# A minibinder for the ferric uptake regulation protein

The starting design is a 67-residue minibinder that sets a small β-sheet and a helix against the bacterial ferric uptake regulation protein. All structures and binding effects here are computed, not measured, and may be mistaken.

Target: MQIDALKILFAQSGLKFTNQRYLVYKAMVEARDHPSAETVWRRVRESAPAISLDTVYRTLASLEARGLVTRVPGGAEESRFDGDASPHHHLVCLQCGGIEDFVMLGAGLADLPPEVAAWGRVRDAQVLVRGVCRRCLGL

Starting design: GPPRYIIISLFFAESEAELRRAKAKTEEQMEYYKDNPDVKLNFYVIDSKGRLWKVNPKTLTMRRVKQ

Predicted complex (target, then binder):
């Protein structure tokens, strides 16, 4: 993986580079399955056996604060994370827990009801579709 | 005013098709946030040689980022 590019990206984001932060971020960028912090921790331990789950949580929080990762909405008891911090929409299977991204044109902040503007200042909005995926339905 | 929120989009583009998708995504994100002054968007591409580029979201041109 391109560690020098990620060092530069960290500097651009105001985040001090450490090997632990790099390994956590690399695991997030390479993931395709919207992992939990525990899943990230288990993967990173292969390269950094001494890393604690708490360090992984704190690192993910630092990455999120800098806009490098995002939390996946509508999660179960534990947060799931996406190394693609850009807003996108999610399909969540209630049976298998699978999460997939999808594209929906026109589902932007301008389409929100006036009640939302009266509620407060919106940062972002995302569509979360929950149901049972085709595989779980046997189709 | 309230604190600025920063979103960083990092794309890997090893082909022209991937680069076109990264640029299309950049345009989508700029449209999504066009009326939101609290959000700052930064867009980056890592190319096949591992070089980091910053995308100008208005022109879709790219500038090499070096440390």
């Amino acid at each position: 993986m391109q560690i020098d590019a990620l060092k530069i990206l960290f500097a651009q984001s105001g985040l001090k580079f450490t090997n632990q932060r790099y390994l956590v971020y690399k695991a997030m960028v390479e993931a395709r399955d919207h992992p939990s912090a525990e899943t990230v921790w288990r993967r990173v331990r292969e390269s950094a056996p001494a890393i604690s789950l708490d360090t992984v949580y704190r690192t993910l929080a630092s990455l999120e604060a800098r806009g490098l990762v995002t939390r996946v909405p509508g999660g179960a008891e534990e947060s799931r994370f996406d190394g693609d911090a850009s807003p996108h929409h999610h399909l969540v299977c209630l049976q298998c827990g699978g999460i997939e991204d999808f594209v929906m044109l026109g589902a932007g902040l301008a389409d929100l009801p006036p009640e939302v503007a009266a509620w407060g200042r919106v940062r972002d909005a995302q569509v979360l579709v929950r149901g049972v995926c085709r595989r779980c339905l046997g189709l | 005013g309230p604190p600025r929120y920063i979103i960083i989009s990092l794309f890997f583009a090893e082909s022209e098709a991937e680069l076109r998708r990264a640029k299309a995504k950049t345009e989508e994100q700029m449209e999504y946030y066009k009326d939101n002054p609290d959000v700052k968007l930064n867009f980056y591409v890592i190319d096949s040689k591992g070089r980091l580029w910053k995308v100008n979201p208005k022109t879709l041109t790219m500038r090499r980022v070096k440390q």

Binder Y44, I46 and L52 cover the target helix bearing A5, I8 and L9, while binder I8 makes a backbone hydrogen bond with target G67. On helix 1, binder Y32 and Y33 rest against target P87 and D124. Binder Y5, N36 and D38 meet target R121–R123.

Each variant is compared with the template, the best design up to that point. Residues belong to the binder unless marked as the target's.

## Helix 1 and the neighbouring loops

With L10A, Y32I and Y33K introduced, predicted affinity falls. L10 lies against target Y25, both tyrosines cover target P87, and Y32 also hydrogen-bonds to the target A125 backbone. The variant has no reliable placement. Lost aromatic surface is a plausible cause, though no swap is isolated.

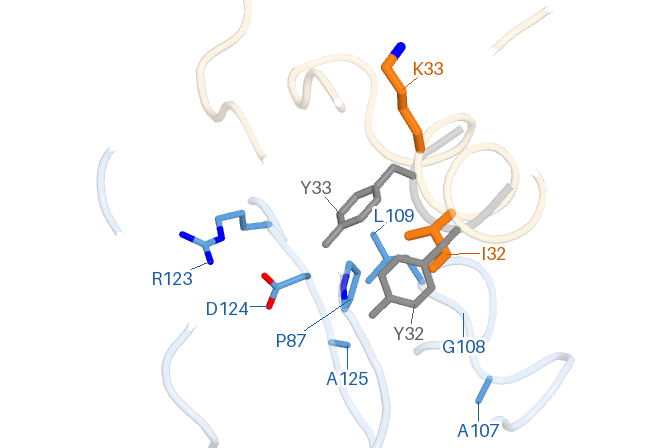
Y32I and Y33K laid onto the earlier pose near target P87, D124 and A125, with old side chains gray, new ones orange and target residues blue. Here and below, any dashes link polar atoms that lie close in one sampled model; the text follows the consensus of the predictions, so the two can differ.

The predicted affinity conferred by P2L roughly equals the template's. Leucine reaches target R121 and R123, where proline has no lasting contact. Meanwhile Y32 leaves target D124 and N36 loses its bond to target V122, perhaps offsetting the gain.

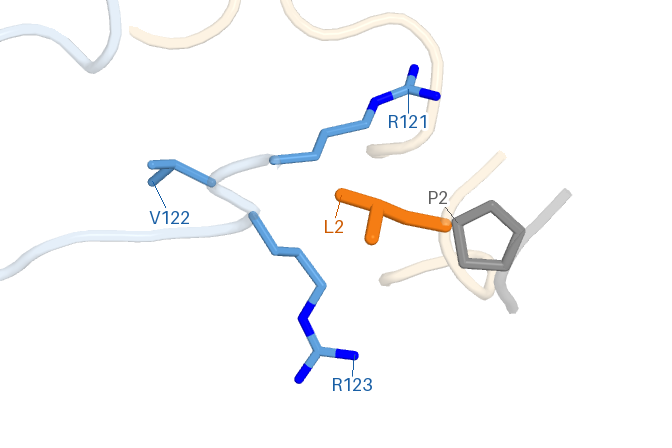
P2L beside target R121–R123, with the old binder laid onto the new pose.

For I7L, K25W, E28W and D38E together, modelled binding suffers. In the template, I7 contacts target A85, D38 forms a salt bridge with target R121, and K25 and E28 only skim the target. Two bulky tryptophans may crowd this edge, but the variant's position is too uncertain to tell.

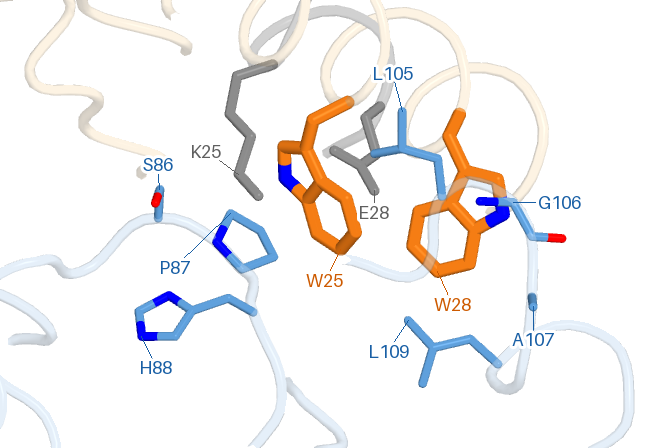
K25W and E28W near target S86, P87 and L105.

With N36W in place, computed affinity holds about steady. Tryptophan cannot reproduce asparagine's hydrogen bonds to the target V122 and R123 backbone, yet with no dependable model of the complex, what might compensate is unknown. The starting design remains the template.

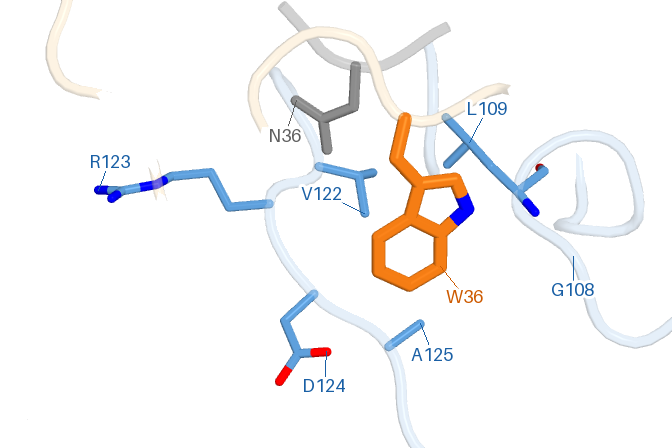
N36W near target L109 and V122–D124.

## The sheet, the tail and the helix edge

The expected affinity from I6E, Y33P, D38E and L52E trails the template's, and the binding geometry is unresolved. I6 only grazes target R66 and G67. Likelier liabilities are a proline within helix 1, replacing the ring against target P87, and a charge where L52 meets hydrophobic target A5, I8 and L9.

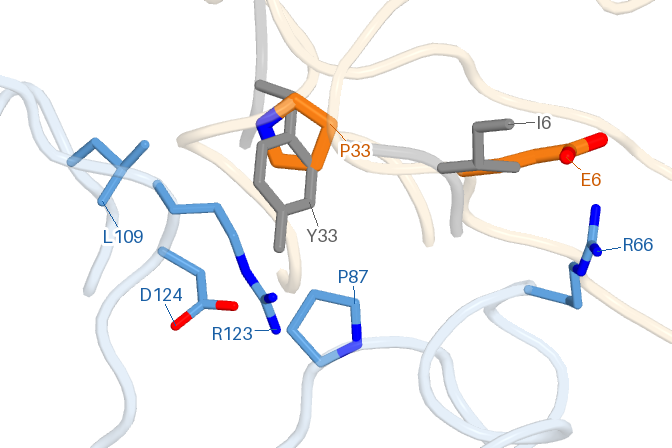
Y33P and I6E laid onto the earlier pose near target P87, D124 and R66.

In the case of K66T, predicted binding improves. Lysine and threonine both merely brush target I8 from the C-terminal loop, so the contacts do not explain the gain. This variant becomes the template.

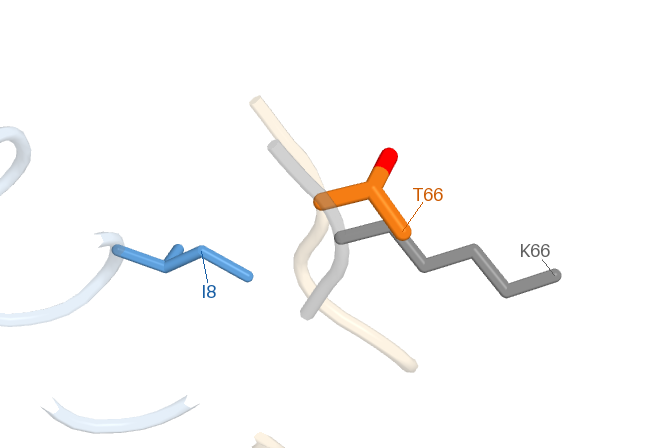
K66T beside target I8.

With I7M, Y33V, Y44L and L52I introduced, modelled affinity falls sharply, and no trustworthy arrangement emerges. The replacements are all hydrophobic, but they remove the rings against target P87 and L9 and reshape the side chains meeting target A85 and A5. This suggests that shape matters beyond hydrophobicity.

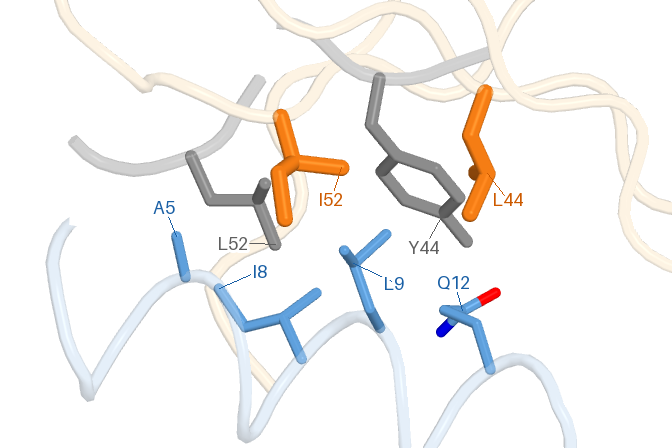
L52I and Y44L by target A5, I8, L9 and Q12.

The affinity computed for I6K, I8D, L10V and L52F lies far below the template's. Aspartate puts a charge where I8 meets target G67 and L68, valine shortens the reach toward target L9 and Y25, and phenylalanine enlarges position 52. Any could contribute, and the variant cannot be placed reliably.

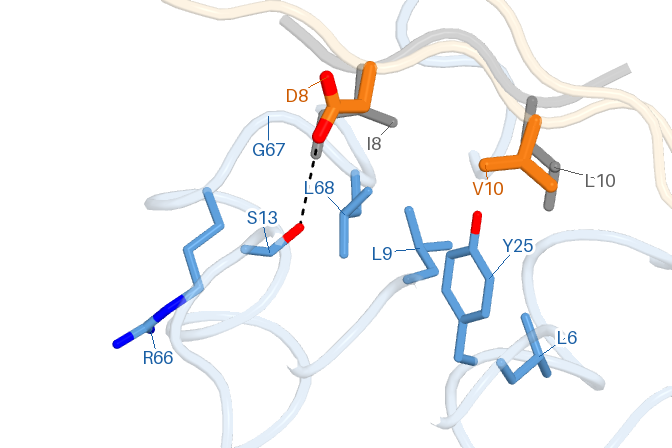
I8D and L10V near target L9, Y25, G67 and L68.

As for E28Q, predicted binding is essentially unaffected. Neither side chain keeps hold of the target, so this charge on helix 1 appears to matter little. The template stays.

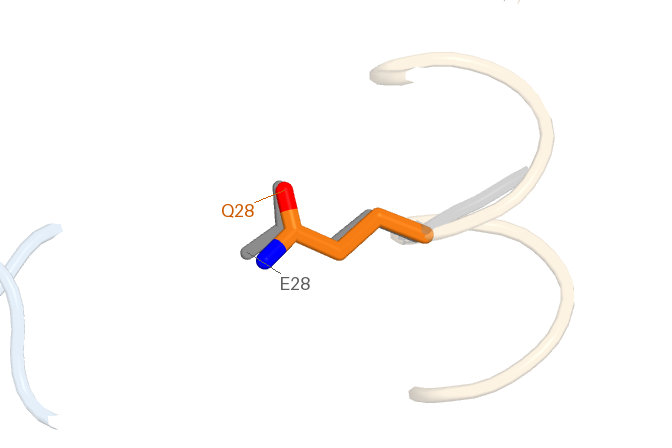
E28Q, with no target residue close enough to draw.

## Strand 1 and the loop facing target R121

With Y5W, I6P, D38W and V65K introduced, expected affinity rises. W5 spans target R121 and R123, where tyrosine reaches only R123; a broad ring suits arginine's flat guanidinium group. P6 settles against target R66. W38 keeps contact with target R121 without the salt bridge, K65 keeps target Q12 but leaves target I8, and I7 leaves target A85. The four swaps carry forward together, with the credit undivided.

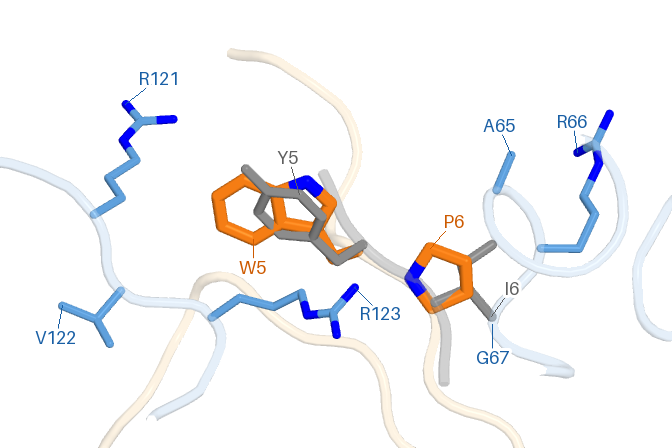
Y5W and I6P against target R66, R121 and R123.

The predicted affinity conferred by S9P, Q29T and W38N exceeds the template's. N38 retains the contact with target R121 and adds hydrogen bonds to it and to the target V122 backbone, which may suit this polar loop better than bulk. P9 now rests on target S86, while T29 gives up that residue but keeps target P87. Elsewhere, P3 bonds to target R121 and K25 reaches target S86, though L10 leaves target L9. All three swaps enter the template.

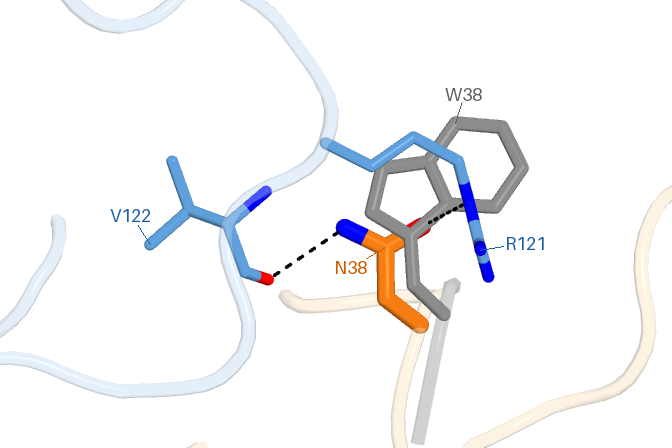
W38N beside target R121 and V122.

On reverting position 6 with P6I, modelled binding suffers. Proline sits against target R66 and G67, which isoleucine only grazes, and L10 regaining target L9 does not make up the difference. This lone swap supports proline, possibly for its fit or its rigid backbone.

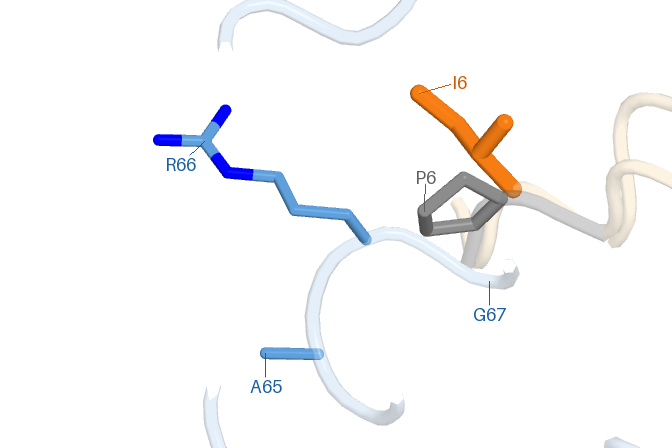
P6I beside target A65, R66 and G67.

## The helix edge, the tail and the loop at position 8

With E28L introduced, computed affinity stays about level. Leucine makes only glancing contact with target V103 and L105. K25 trades target S86 for a salt bridge with target D84, and L10 regains target L9, to no evident net benefit.

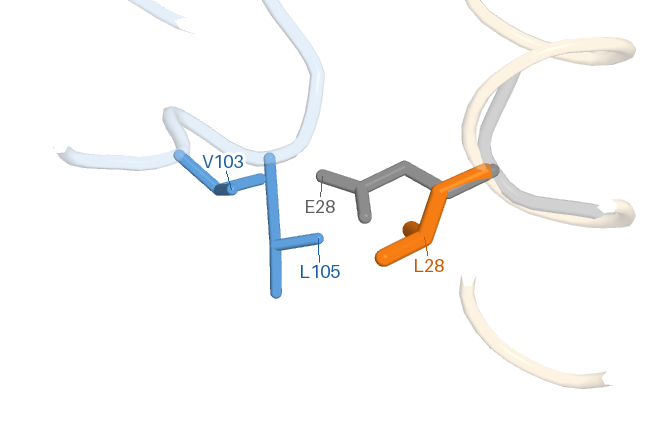
E28L near target V103 and L105.

The affinity expected from Q67F about matches the template's. Phenylalanine lies against target K7 and I8, whereas glutamine hardly reaches the target. Contact at the very end of the chain may be too mobile to count.

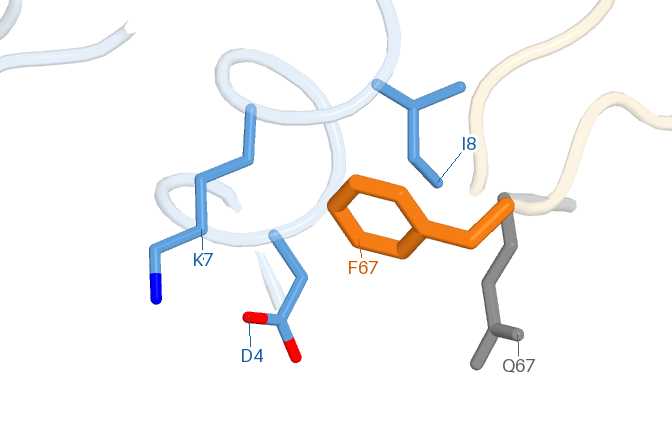
Q67F by target D4, K7 and I8.

For I8K, predicted binding is little changed. Lysine keeps the backbone bond to target G67 and the contact with target L68, and adds hydrogen bonds to target S13 and the Q12 backbone. These may balance lost packing, including that of Y44 against target Q12. The template is unchanged.

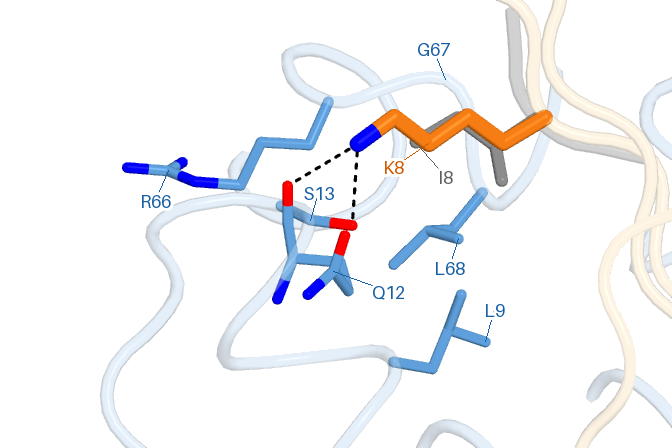
I8K among target Q12, S13, G67 and L68.

## Helix 1 and the face of the sheet

With I8L, F12Y, T29M and Y32R introduced, modelled affinity drops steeply. L8 and Y12 keep most of their predecessors' contacts. R32 hydrogen-bonds to the target P87 and A125 backbone but loses tyrosine's packing against target P87, G108, L109 and D124. M29 shifts from target P87 to S86, which P9 and K25 both leave. Uncovering target P87 is a plausible cause, though unproven.

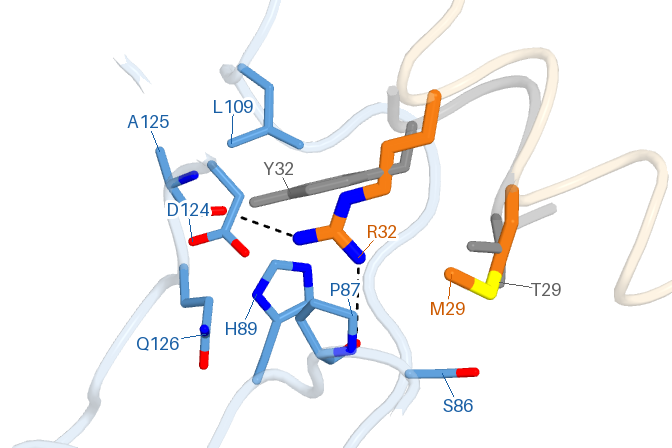
Y32R and T29M near target S86, P87, L109 and A125.

The predicted affinity conferred by T29I, N38H, V39Y and G50A falls far short of the template's. Y39 adds backbone bonds to target V122 and R123, I29 reaches target S86, and A50 meets target Q2. However, H38 lacks asparagine's bond to target V122, P9 and K25 leave target S86, and Y33 leaves target D124. The larger side chains may displace better contacts than they make.

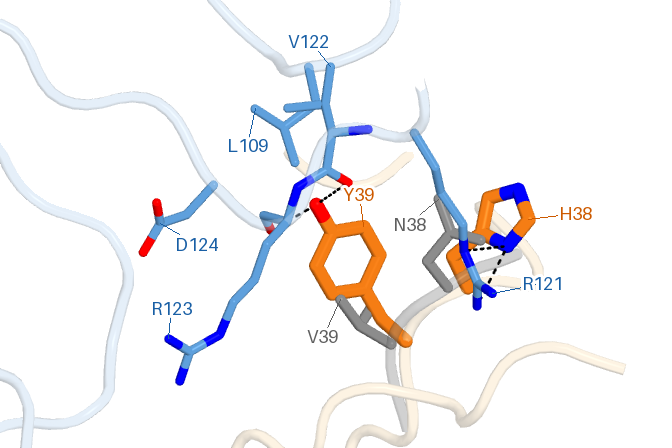
V39Y and N38H against target L109 and R121–D124.

In the case of L52Y, computed binding suffers greatly. Tyrosine still covers target A5, I8 and L9, and both it and Y44 gain hydrogen bonds to target Q12. Yet Y44 stops packing against that residue, and binder I8 leaves target S13. As the only swap, it implicates position 52, where the ring probably fits less well than leucine.

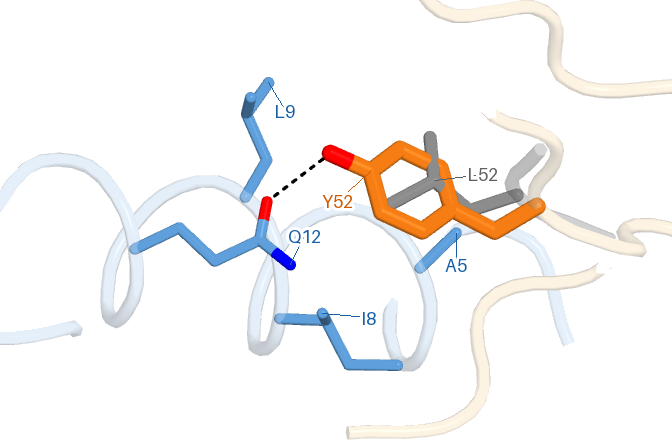
L52Y against target A5, I8, L9 and Q12.

With I8R, E28L and Y33Q introduced, expected affinity falls sharply, leaving no credible bound structure. E28L alone is neutral, and position 8 accepts lysine. Suspicion therefore rests on losing the Y33 ring against target P87, L109 and D124, although arginine may also fit poorly.

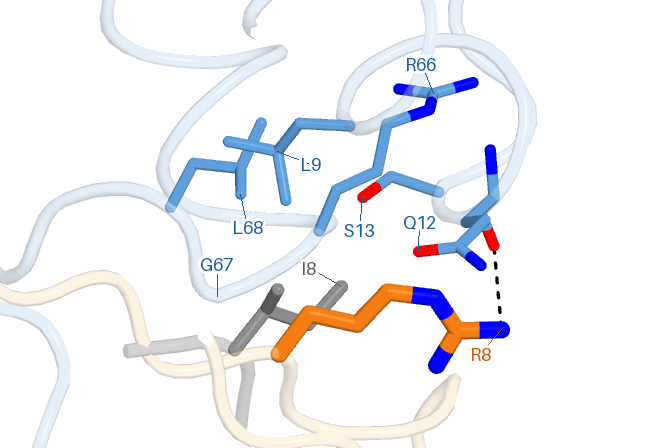
I8R near target Q12, S13, G67 and L68.

## What the target wants

The best design carries Y5W, I6P, S9P, Q29T, D38N, V65K and K66T. It is predicted to bind far better than the start, with a confidently modelled interface.

Final design: GPPRWPIIPLFFAESEAELRRAKAKTEETMEYYKDNPNVKLNFYVIDSKGRLWKVNPKTLTMRRKTQ

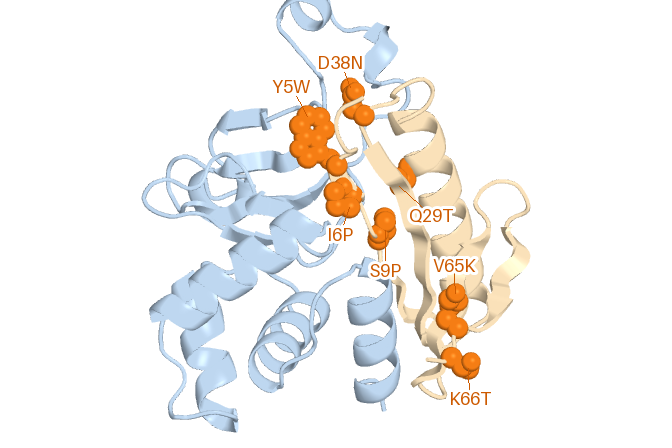
The final complex, with the target pale blue, the binder pale orange and side chains that differ from the start as orange spheres.

The predictions favor leucine at 52, flanked by Y44 and I46, over the hydrophobic face of target A5, I8 and L9. They favor tyrosines at 32 and 33 around target P87, L109 and D124; every variant replacing either fares worse, though always alongside other swaps. Proline at 6 suits target R66 and G67, and position 8 keeps its backbone bond to target G67 with either isoleucine or lysine.

Along target R121–R123, the favored combination is a broad aromatic at 5 and a small hydrogen-bonding side chain at 38, accompanied by P9 and T29 near target S86 and P87. Threonine is preferred to lysine at 66, for unclear reasons.

Added hydrophobic bulk at 2, 28, 36 or 67 brings no predicted gain. The models argue against tyrosine at 52, and against pursuing extra hydrogen bonds at the expense of close packing.